# Fitting a nanobody to an aromatic strand and an acidic loop

What should a binder offer a surface that mixes greasy aromatics, open strand backbone and scattered charge? The target is a MaoC family dehydratase N-terminal domain-containing protein from Burkholderiales. Its site centers on a strand carrying F89 and F91, with R88 and E90 between them. Around the strand lie P55, V52 and H37, and a loop, L32 to D34, ends in an acid.

Target sequence: MIDRKHIGYAPPATVWTLEKGRIAFFAKVIGLTDPIHTDEAAAKAAGYRGVVAPPTFIFGAESDAGVSMKMIQDFGIDLGKVLHGEQRFEFHAPACAGDTLRIETRVTDIYEKKGGLLEFVVREAKVTNQLGEHVADMRGVIVVRHG

The binder is a nanobody, numbered sequentially along its chain. At the start, its CDR2 pairs backbone to backbone with the target strand, while its CDR3 reaches toward F91, H37 and D34.

Starting binder sequence: EVQLQASGGGLVQAGGSLRLSCAASGRTFSKYGMAWFRQAPGKEREFVTAISSSGEIVSYTDSVKGRFTISRDNAKNTVYLEMNSLKPEDTAVYYCATGENEEVPFRRRPSEYDYWGQGTQVTVSS

Predicted starting complex, target first:
Amino acid sequence: MIDRKHIGYAPPATVWTLEKGRIAFFAKVIGLTDPIHTDEAAAKAAGYRGVVAPPTFIFGAESDAGVSMKMIQDFGIDLGKVLHGEQRFEFHAPACAGDTLRIETRVTDIYEKKGGLLEFVVREAKVTNQLGEHVADMRGVIVVRHG
Amino acid sequence: EVQLQASGGGLVQAGGSLRLSCAASGRTFSKYGMAWFRQAPGKEREFVTAISSSGEIVSYTDSVKGRFTISRDNAKNTVYLEMNSLKPEDTAVYYCATGENEEVPFRRRPSEYDYWGQGTQVTVSS
């Protein structure tokens, strides 16, 4: 049983400067064809500060980290029982090459269903940039299945 | 040929709710993002909200955040717009749109969309 005292757990914020070469490579790997993701001149002509990061680039990098693994260890969760639940992302402003993003993640709820066979850890993240703009929000649910 | 049909509009009092639907045909719906735009009389068509092909990524214009929710049902080839706490300023013809790009949440200009429904009228009385 995950201790509900972990509600409010917040690792140190992740600070990440977006690099155009990595954005362009990622966009090509996932099959995006719009030049705003790969060509700086095209992105600037379209009114962006630089090559535009696809949404999945931003949230993929957030989900990489030892931050998620450290949370699992700190909460005493058996990694072999972890399933991914619902994910929802909201965007408020574009993220472009050269932007420095600050990603603040916090556990906002821990609850159970099915008599404790399913436990849920809700994480919420807020993404801001070097201009103080609110770029995005993420809500993700980690499901722990017992039995 | 891609066809989009928006429905669910009507007259509602301020504070009320409506649910719009956009049914799509003519291509693989689950591969493409969808958007809602609206146009009030005498004004340009403006972005309201968009949803990615998977439904996991959304974007909203500021004036509708917290009141409108976009969703999609890929099995029914349909996008929904749940509109709550409606205001007279929300009065417009609402259009659904899609384009050739698979991810649209950042695509906020009408010129970035290739296919449009005919629209459904939403009228919010005070």

Every structure and binding outcome here is computed; none has been measured in a laboratory. Each trial is made on the template, the best design so far.

## The CDR2 strand and the CDR3 loop

Does the trial variant I57V + E103Y + R109K gain or lose affinity for the target compared with the template? It is predicted to gain affinity, so all three substitutions enter the template. In CDR2, V57 keeps the contacts of I57 with target P55, F89 and F91. In CDR3, E103 only grazes L32, and Y103 finds no lasting partner; K109 gives up R109's hydrogen bond to the backbone of A46. Elsewhere, binder N101 now rests on D34 and the backbone of F106 bonds to Y48, though R107 loses its hydrogen bond to H37. With gains and losses mixed, the contacts don't settle which substitution helps.

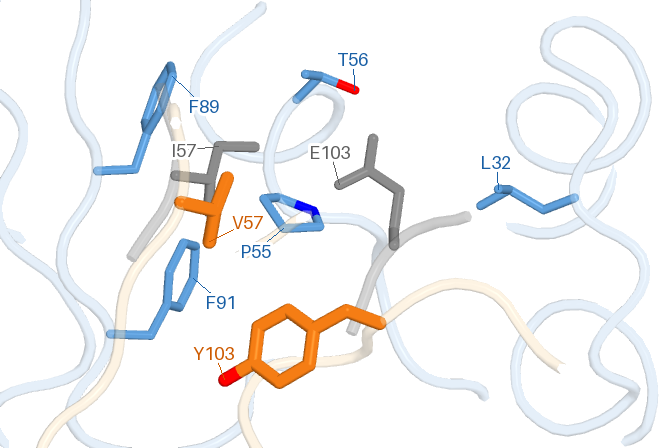
Close-up of I57V and E103Y, old side chains gray and new ones orange, with target residues L32, P55, T56, F89 and F91 in blue. Here and below, any dashes link polar atoms that lie close in one sampled model; some don't hold up in repeat predictions, and the text doesn't count them.

Is the S59T + N101D + V104T variant worse at binding than the template? Yes, it is predicted to be worse, and the template stands. In CDR2, T59 gains a side-chain hydrogen bond to the backbone of F91, which S59 hardly touches. In CDR3, N101 lies against D34, but D101 has no steady contact; position 104 has none before or after. F106 also loses its backbone bond to Y48 and its packing on F91. A likely contributor is charge: D101 would bring a second acid toward D34.

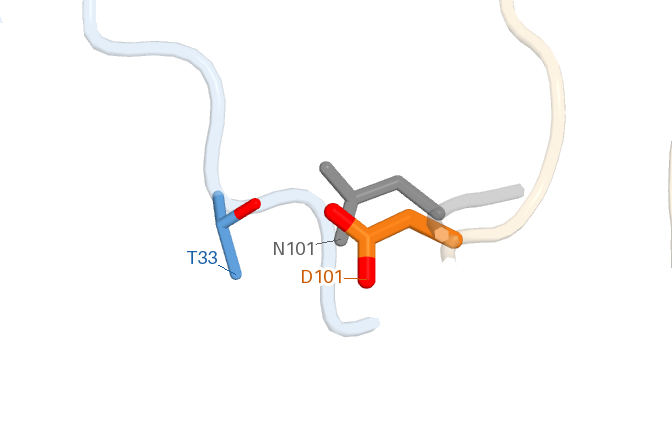
Close-up of N101D, with the old binder laid onto the new pose, near target residue T33.

Weaker or stronger: the binder with V58Y + E102I + F106Y? Far weaker, by prediction, and the template is unchanged. V58, in CDR2, pairs through its backbone with F89 and F91 and lies against R88 and E90. In CDR3, E102 touches L32, and F106 sits against Y48, F91 and P94. The model cannot place the variant reliably, so its new contacts are unknown. One plausible factor is that Y106 adds a polar hydroxyl where F106 meets a largely greasy surface.

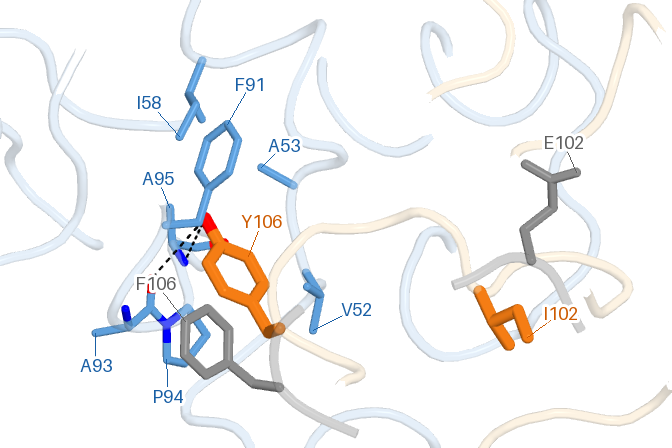
Close-up of F106Y and E102I, with target residues V52, A53, I58, F91, A93, P94 and A95.

## Position 56 at the strand edge

Does E56T + N101A + D114A gain or lose affinity compared with the template? It is expected to gain affinity, and all three substitutions are carried forward. In CDR2, T56 keeps the backbone pairing with F89 but drops the side-chain packing that E56 had there. In CDR3, A101 merely brushes D34, where N101 packed, and position 114 touches nothing steadily in either form. The listed contacts shrink rather than grow, so they don't explain the gain.

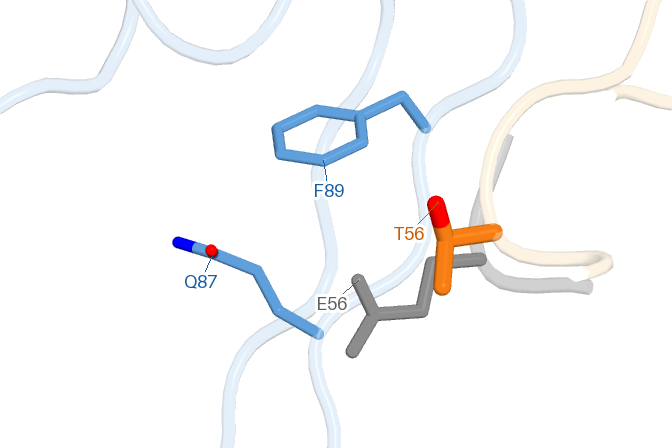
Close-up of E56T, with target residues Q87 and F89.

Is the T56Y + S59D + F106L variant worse at binding than the template? Yes, far worse by prediction, so the template stays. T56 pairs with F89 through its backbone, and S59, also in CDR2, just reaches F91. F106 is the busiest CDR3 residue, touching H37, Y48, V52, P55, F91 and P94, with a backbone bond to Y48. No trustworthy pose emerges for the variant. L106 is smaller than phenylalanine and has no ring, which may leave this broad patch poorly covered.

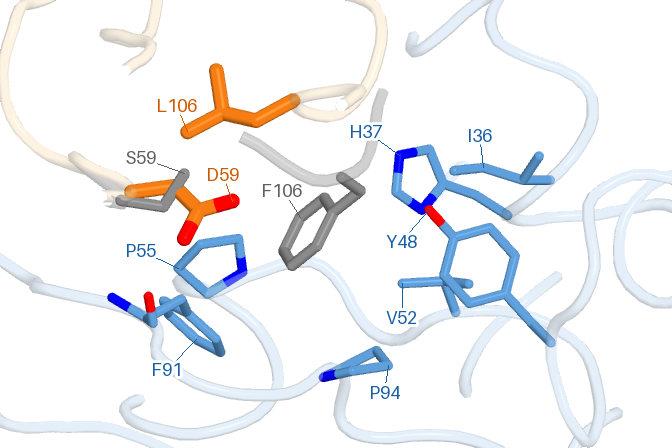
Close-up of F106L and S59D, the variant laid onto the earlier design's pose, with target residues I36, H37, Y48, V52, P55, F91 and P94.

Weaker or stronger: the binder with T56F + E102V? Much weaker, the model predicts, and neither substitution is kept. T56 contributes only its backbone pairing with F89, while E102, in CDR3, lightly touches G31, L32 and T33. The variant's placement is too uncertain to read. Perhaps the large ring of F56 is hard to fit at the strand edge, but E102V changes alongside it and the two effects cannot be separated.

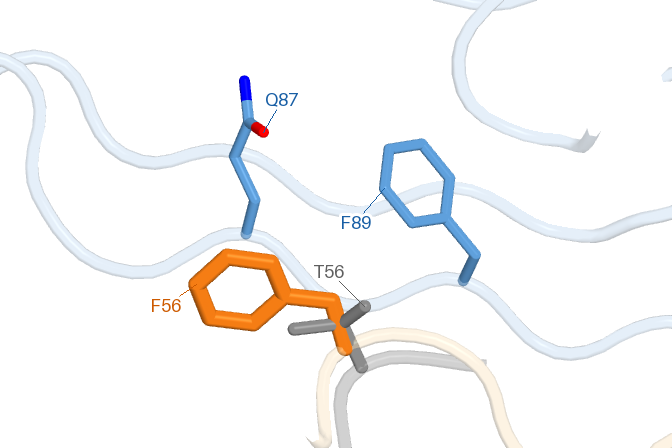
Close-up of T56F, with target residues Q87 and F89.

## CDR3 from the acidic loop to F91

Does V104P + P105V gain or lose affinity compared with the template? It is predicted to gain a great deal, and both substitutions join the template. Neither position touches the target steadily, before or after. The change shows next door: binder E102 now packs on T33, and its side chain bonds to the backbone of D34. A backbone bond from binder I70 to R88 is lost. Since proline is unusually rigid, moving it by one place probably reshapes the loop and helps E102 reach its partners.

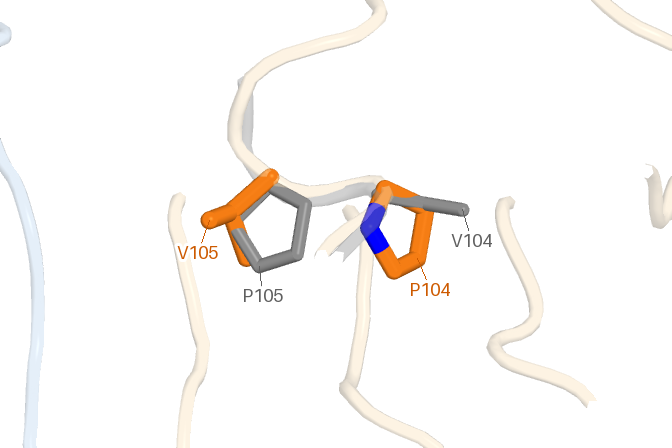
Close-up of V104P and P105V, with no target residue close enough to be drawn.

Is the V57F + F106Y + R107Y variant worse at binding than the template? Yes, by a wide margin in the prediction, and the template holds. V57 lies on P55, F89 and F91. F106 covers H37, V52 and F91 and keeps its backbone bond to Y48, while R107 forms a salt bridge with D34. The variant has no dependable pose. Y107 is uncharged, so it could not restore that salt bridge, a likely part of the loss.

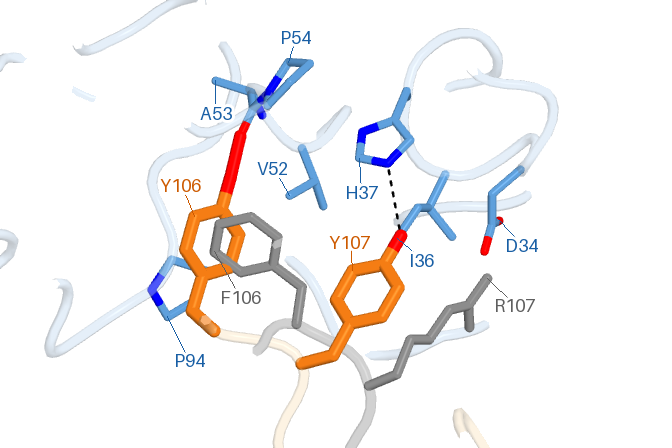
Close-up of F106Y and R107Y, with target residues D34, I36, H37, V52, A53, P54 and P94.

Weaker or stronger: the binder with E102S + R107V + K109F? Far weaker, as computed, and the template remains. All three positions are in CDR3. E102 packs on L32 and T33 and forms hydrogen bonds with T33 and with the backbone of T33 and D34. R107 holds D34 by charge, and K109 only skims A45 and A46. The new arrangement cannot be modelled with confidence. V107 has no charge to offer D34, which probably matters, though the trial doesn't isolate it.

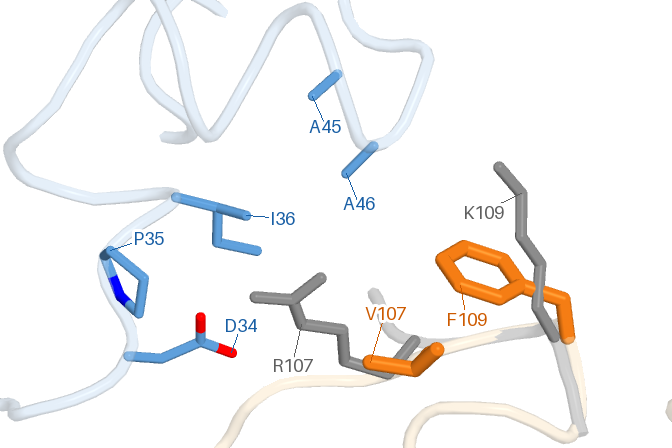
Close-up of K109F and R107V, the variant laid onto the earlier design's pose, with target residues D34, P35, I36, A45 and A46.

Does T56Y + F106M + E112V gain or lose affinity compared with the template? It is predicted to lose a great deal, and nothing is carried forward. At stake are the T56 backbone pairing with F89, the F106 packing on H37, V52 and F91, and a faint touch of E112, in CDR3, on A46. What replaces them is unclear, as the variant's pose is unreliable. M106 is greasy but not aromatic, so it may be a poor stand-in for phenylalanine.

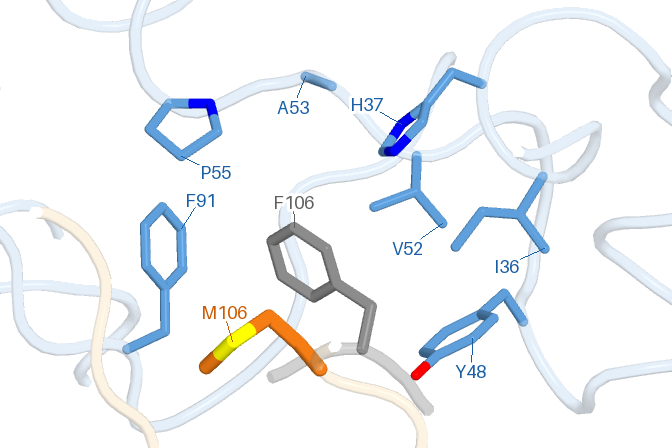
Close-up of F106M, the variant laid onto the earlier design's pose, with target residues I36, H37, Y48, V52, A53, P55 and F91.

Is the A101G + Y103P + R108W variant worse at binding than the template? Yes, far worse in the prediction, and the template is kept. In this CDR3 stretch, Y103 now packs on L32 and P55, whereas A101 and R108 only graze D34 and F91. The model settles on no clear pose for the variant. P103 lacks tyrosine's broad ring, so the cover over L32 and P55 is probably reduced.

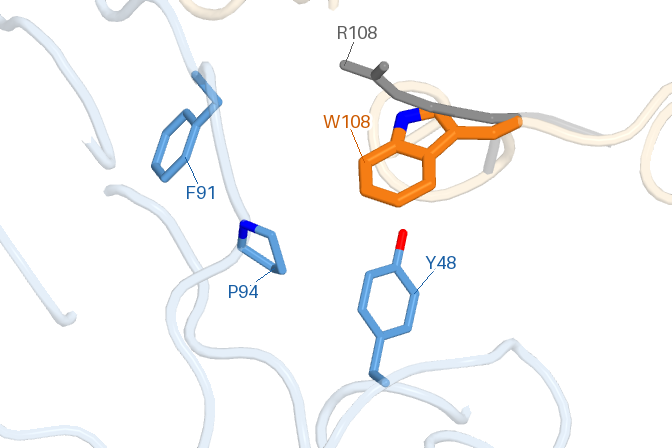
Close-up of R108W, the variant laid onto the earlier design's pose, with target residues Y48, F91 and P94.

## CDR2 and CDR3 acting together

Weaker or stronger: the binder with T56H + E102L? Much weaker, by prediction, so the template stays. Here the new contacts can be read. H56 keeps the backbone pairing with F89. L102 still packs on L32 but loses T33 and every hydrogen bond that E102 made to T33 and D34. Leucine's side chain is apolar and cannot replace those bonds, a likely source of much of the loss, although T56H may add to it.

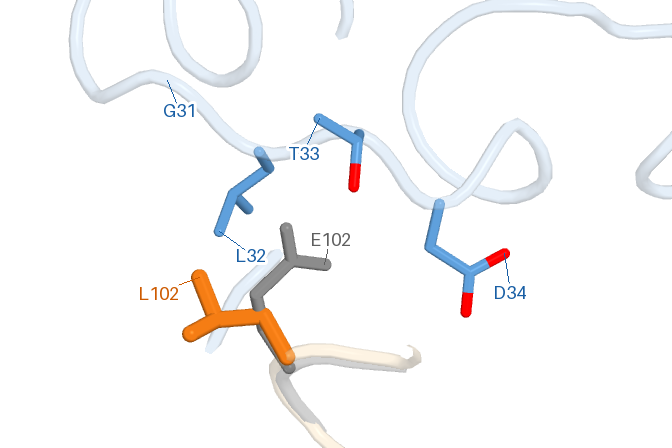
Close-up of E102L, with target residues G31, L32, T33 and D34.

Does S59D + Y103H + E112Y gain or lose affinity compared with the template? It is expected to lose affinity heavily, and all three substitutions are dropped. S59 packs on F91, Y103 on L32 and P55, and E112 barely meets A46. The variant's own contacts cannot be trusted. D59 would set a negative charge against greasy F91, which may be unfavorable.

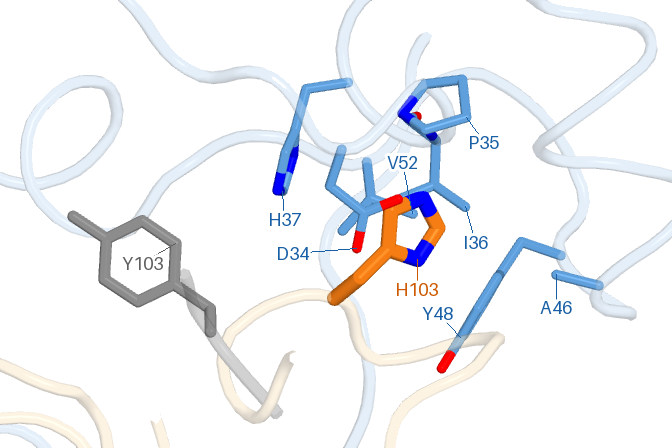
Close-up of Y103H, the variant laid onto the earlier design's pose, with target residues D34, P35, I36, H37, A46, Y48 and V52.

Is the T56M + S59D + R107H variant worse at binding than the template? Yes, predicted far worse, and the template is untouched. The template has T56 paired with F89, S59 against F91 and R107 in its salt bridge with D34; the variant has no firm pose to compare. Histidine is mostly uncharged near neutral pH, so H107 is probably a weaker partner for D34.

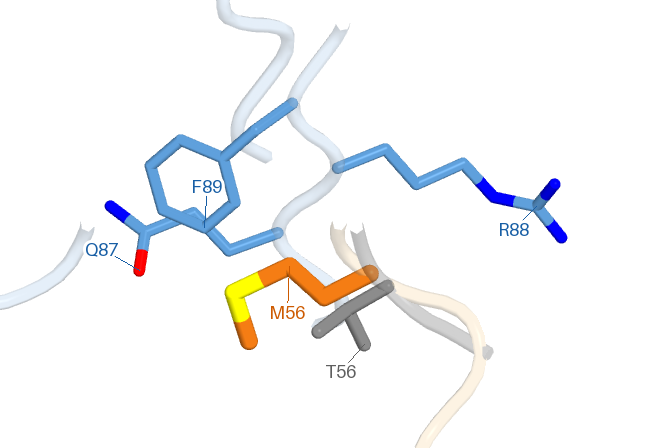
Close-up of T56M, the variant laid onto the earlier design's pose, with target residues Q87, R88 and F89.

Weaker or stronger: the binder with T56F + V57L + Y103E? Far weaker, the model predicts, and the template is retained. This binder is placed elsewhere on the target. F56 packs on target E104, R106, E124, A125 and K126, and its backbone bonds to K126. L57 meets E124, K126 and D137. E103 packs on R139 but also lies near E124, where like charges should repel. The contacts of T56, V57 and Y103 with the original site are gone.

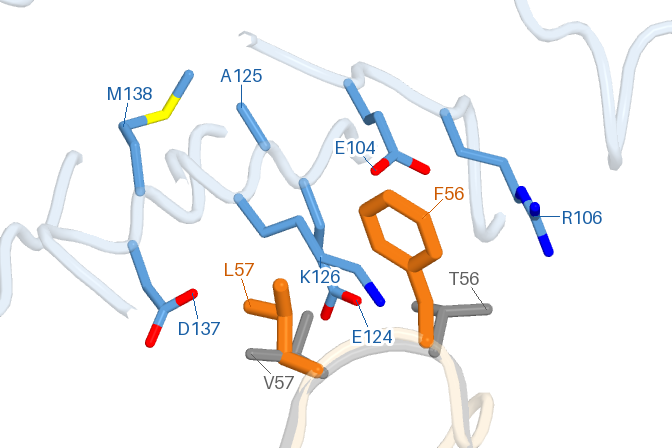
Close-up of T56F and V57L, with the old binder laid onto the new pose, near target residues E104, R106, E124, A125, K126, D137 and M138.

## The best design and what the site wants

The overall best is the V104P + P105V variant, which also carries I57V, E103Y, R109K, E56T, N101A and D114A. It is predicted to bind far more strongly than the starting design.

Final binder sequence: EVQLQASGGGLVQAGGSLRLSCAASGRTFSKYGMAWFRQAPGKEREFVTAISSSGTVVSYTDSVKGRFTISRDNAKNTVYLEMNSLKPEDTAVYYCATGEAEYPVFRRKPSEYAYWGQGTQVTVSS

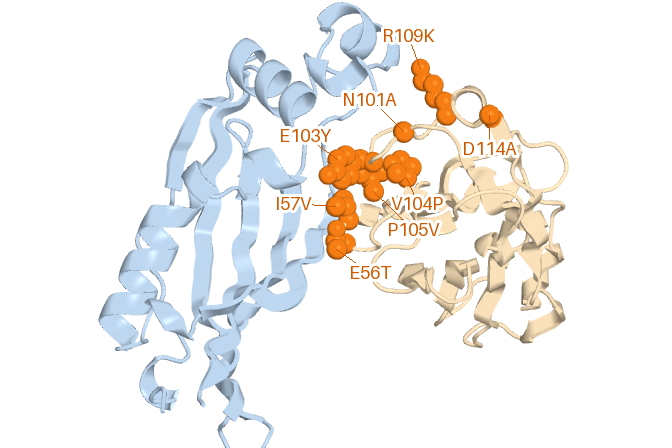
The whole final complex, target pale blue and binder pale orange, with side chains that differ from the start as orange spheres.

The predictions favor a CDR2 strand that pairs with F89 and F91 and carries modest side chains. Threonine serves at 56; tyrosine, phenylalanine, methionine and histidine there all appear in much weaker variants. Histidine kept the pairing, so pairing alone is not enough. A compact, greasy valine suits 57, and serine suits 59, where aspartate is best avoided.

In CDR3, the predictions favor glutamate at 102 to bond with T33 and D34, tyrosine at 103 over L32 and P55, phenylalanine at 106 against H37, V52 and F91, and arginine at 107 to pair with D34. Every replacement tried at 102, 106 and 107 came in a far weaker variant, even tyrosine for phenylalanine. An acid at 101, near D34, also looks unwise. Positions 104 and 105 show that residues without target contacts can still matter, probably through loop shape.

These lessons keep a doubt: substitutions were always tried together, so no single position's share is proven.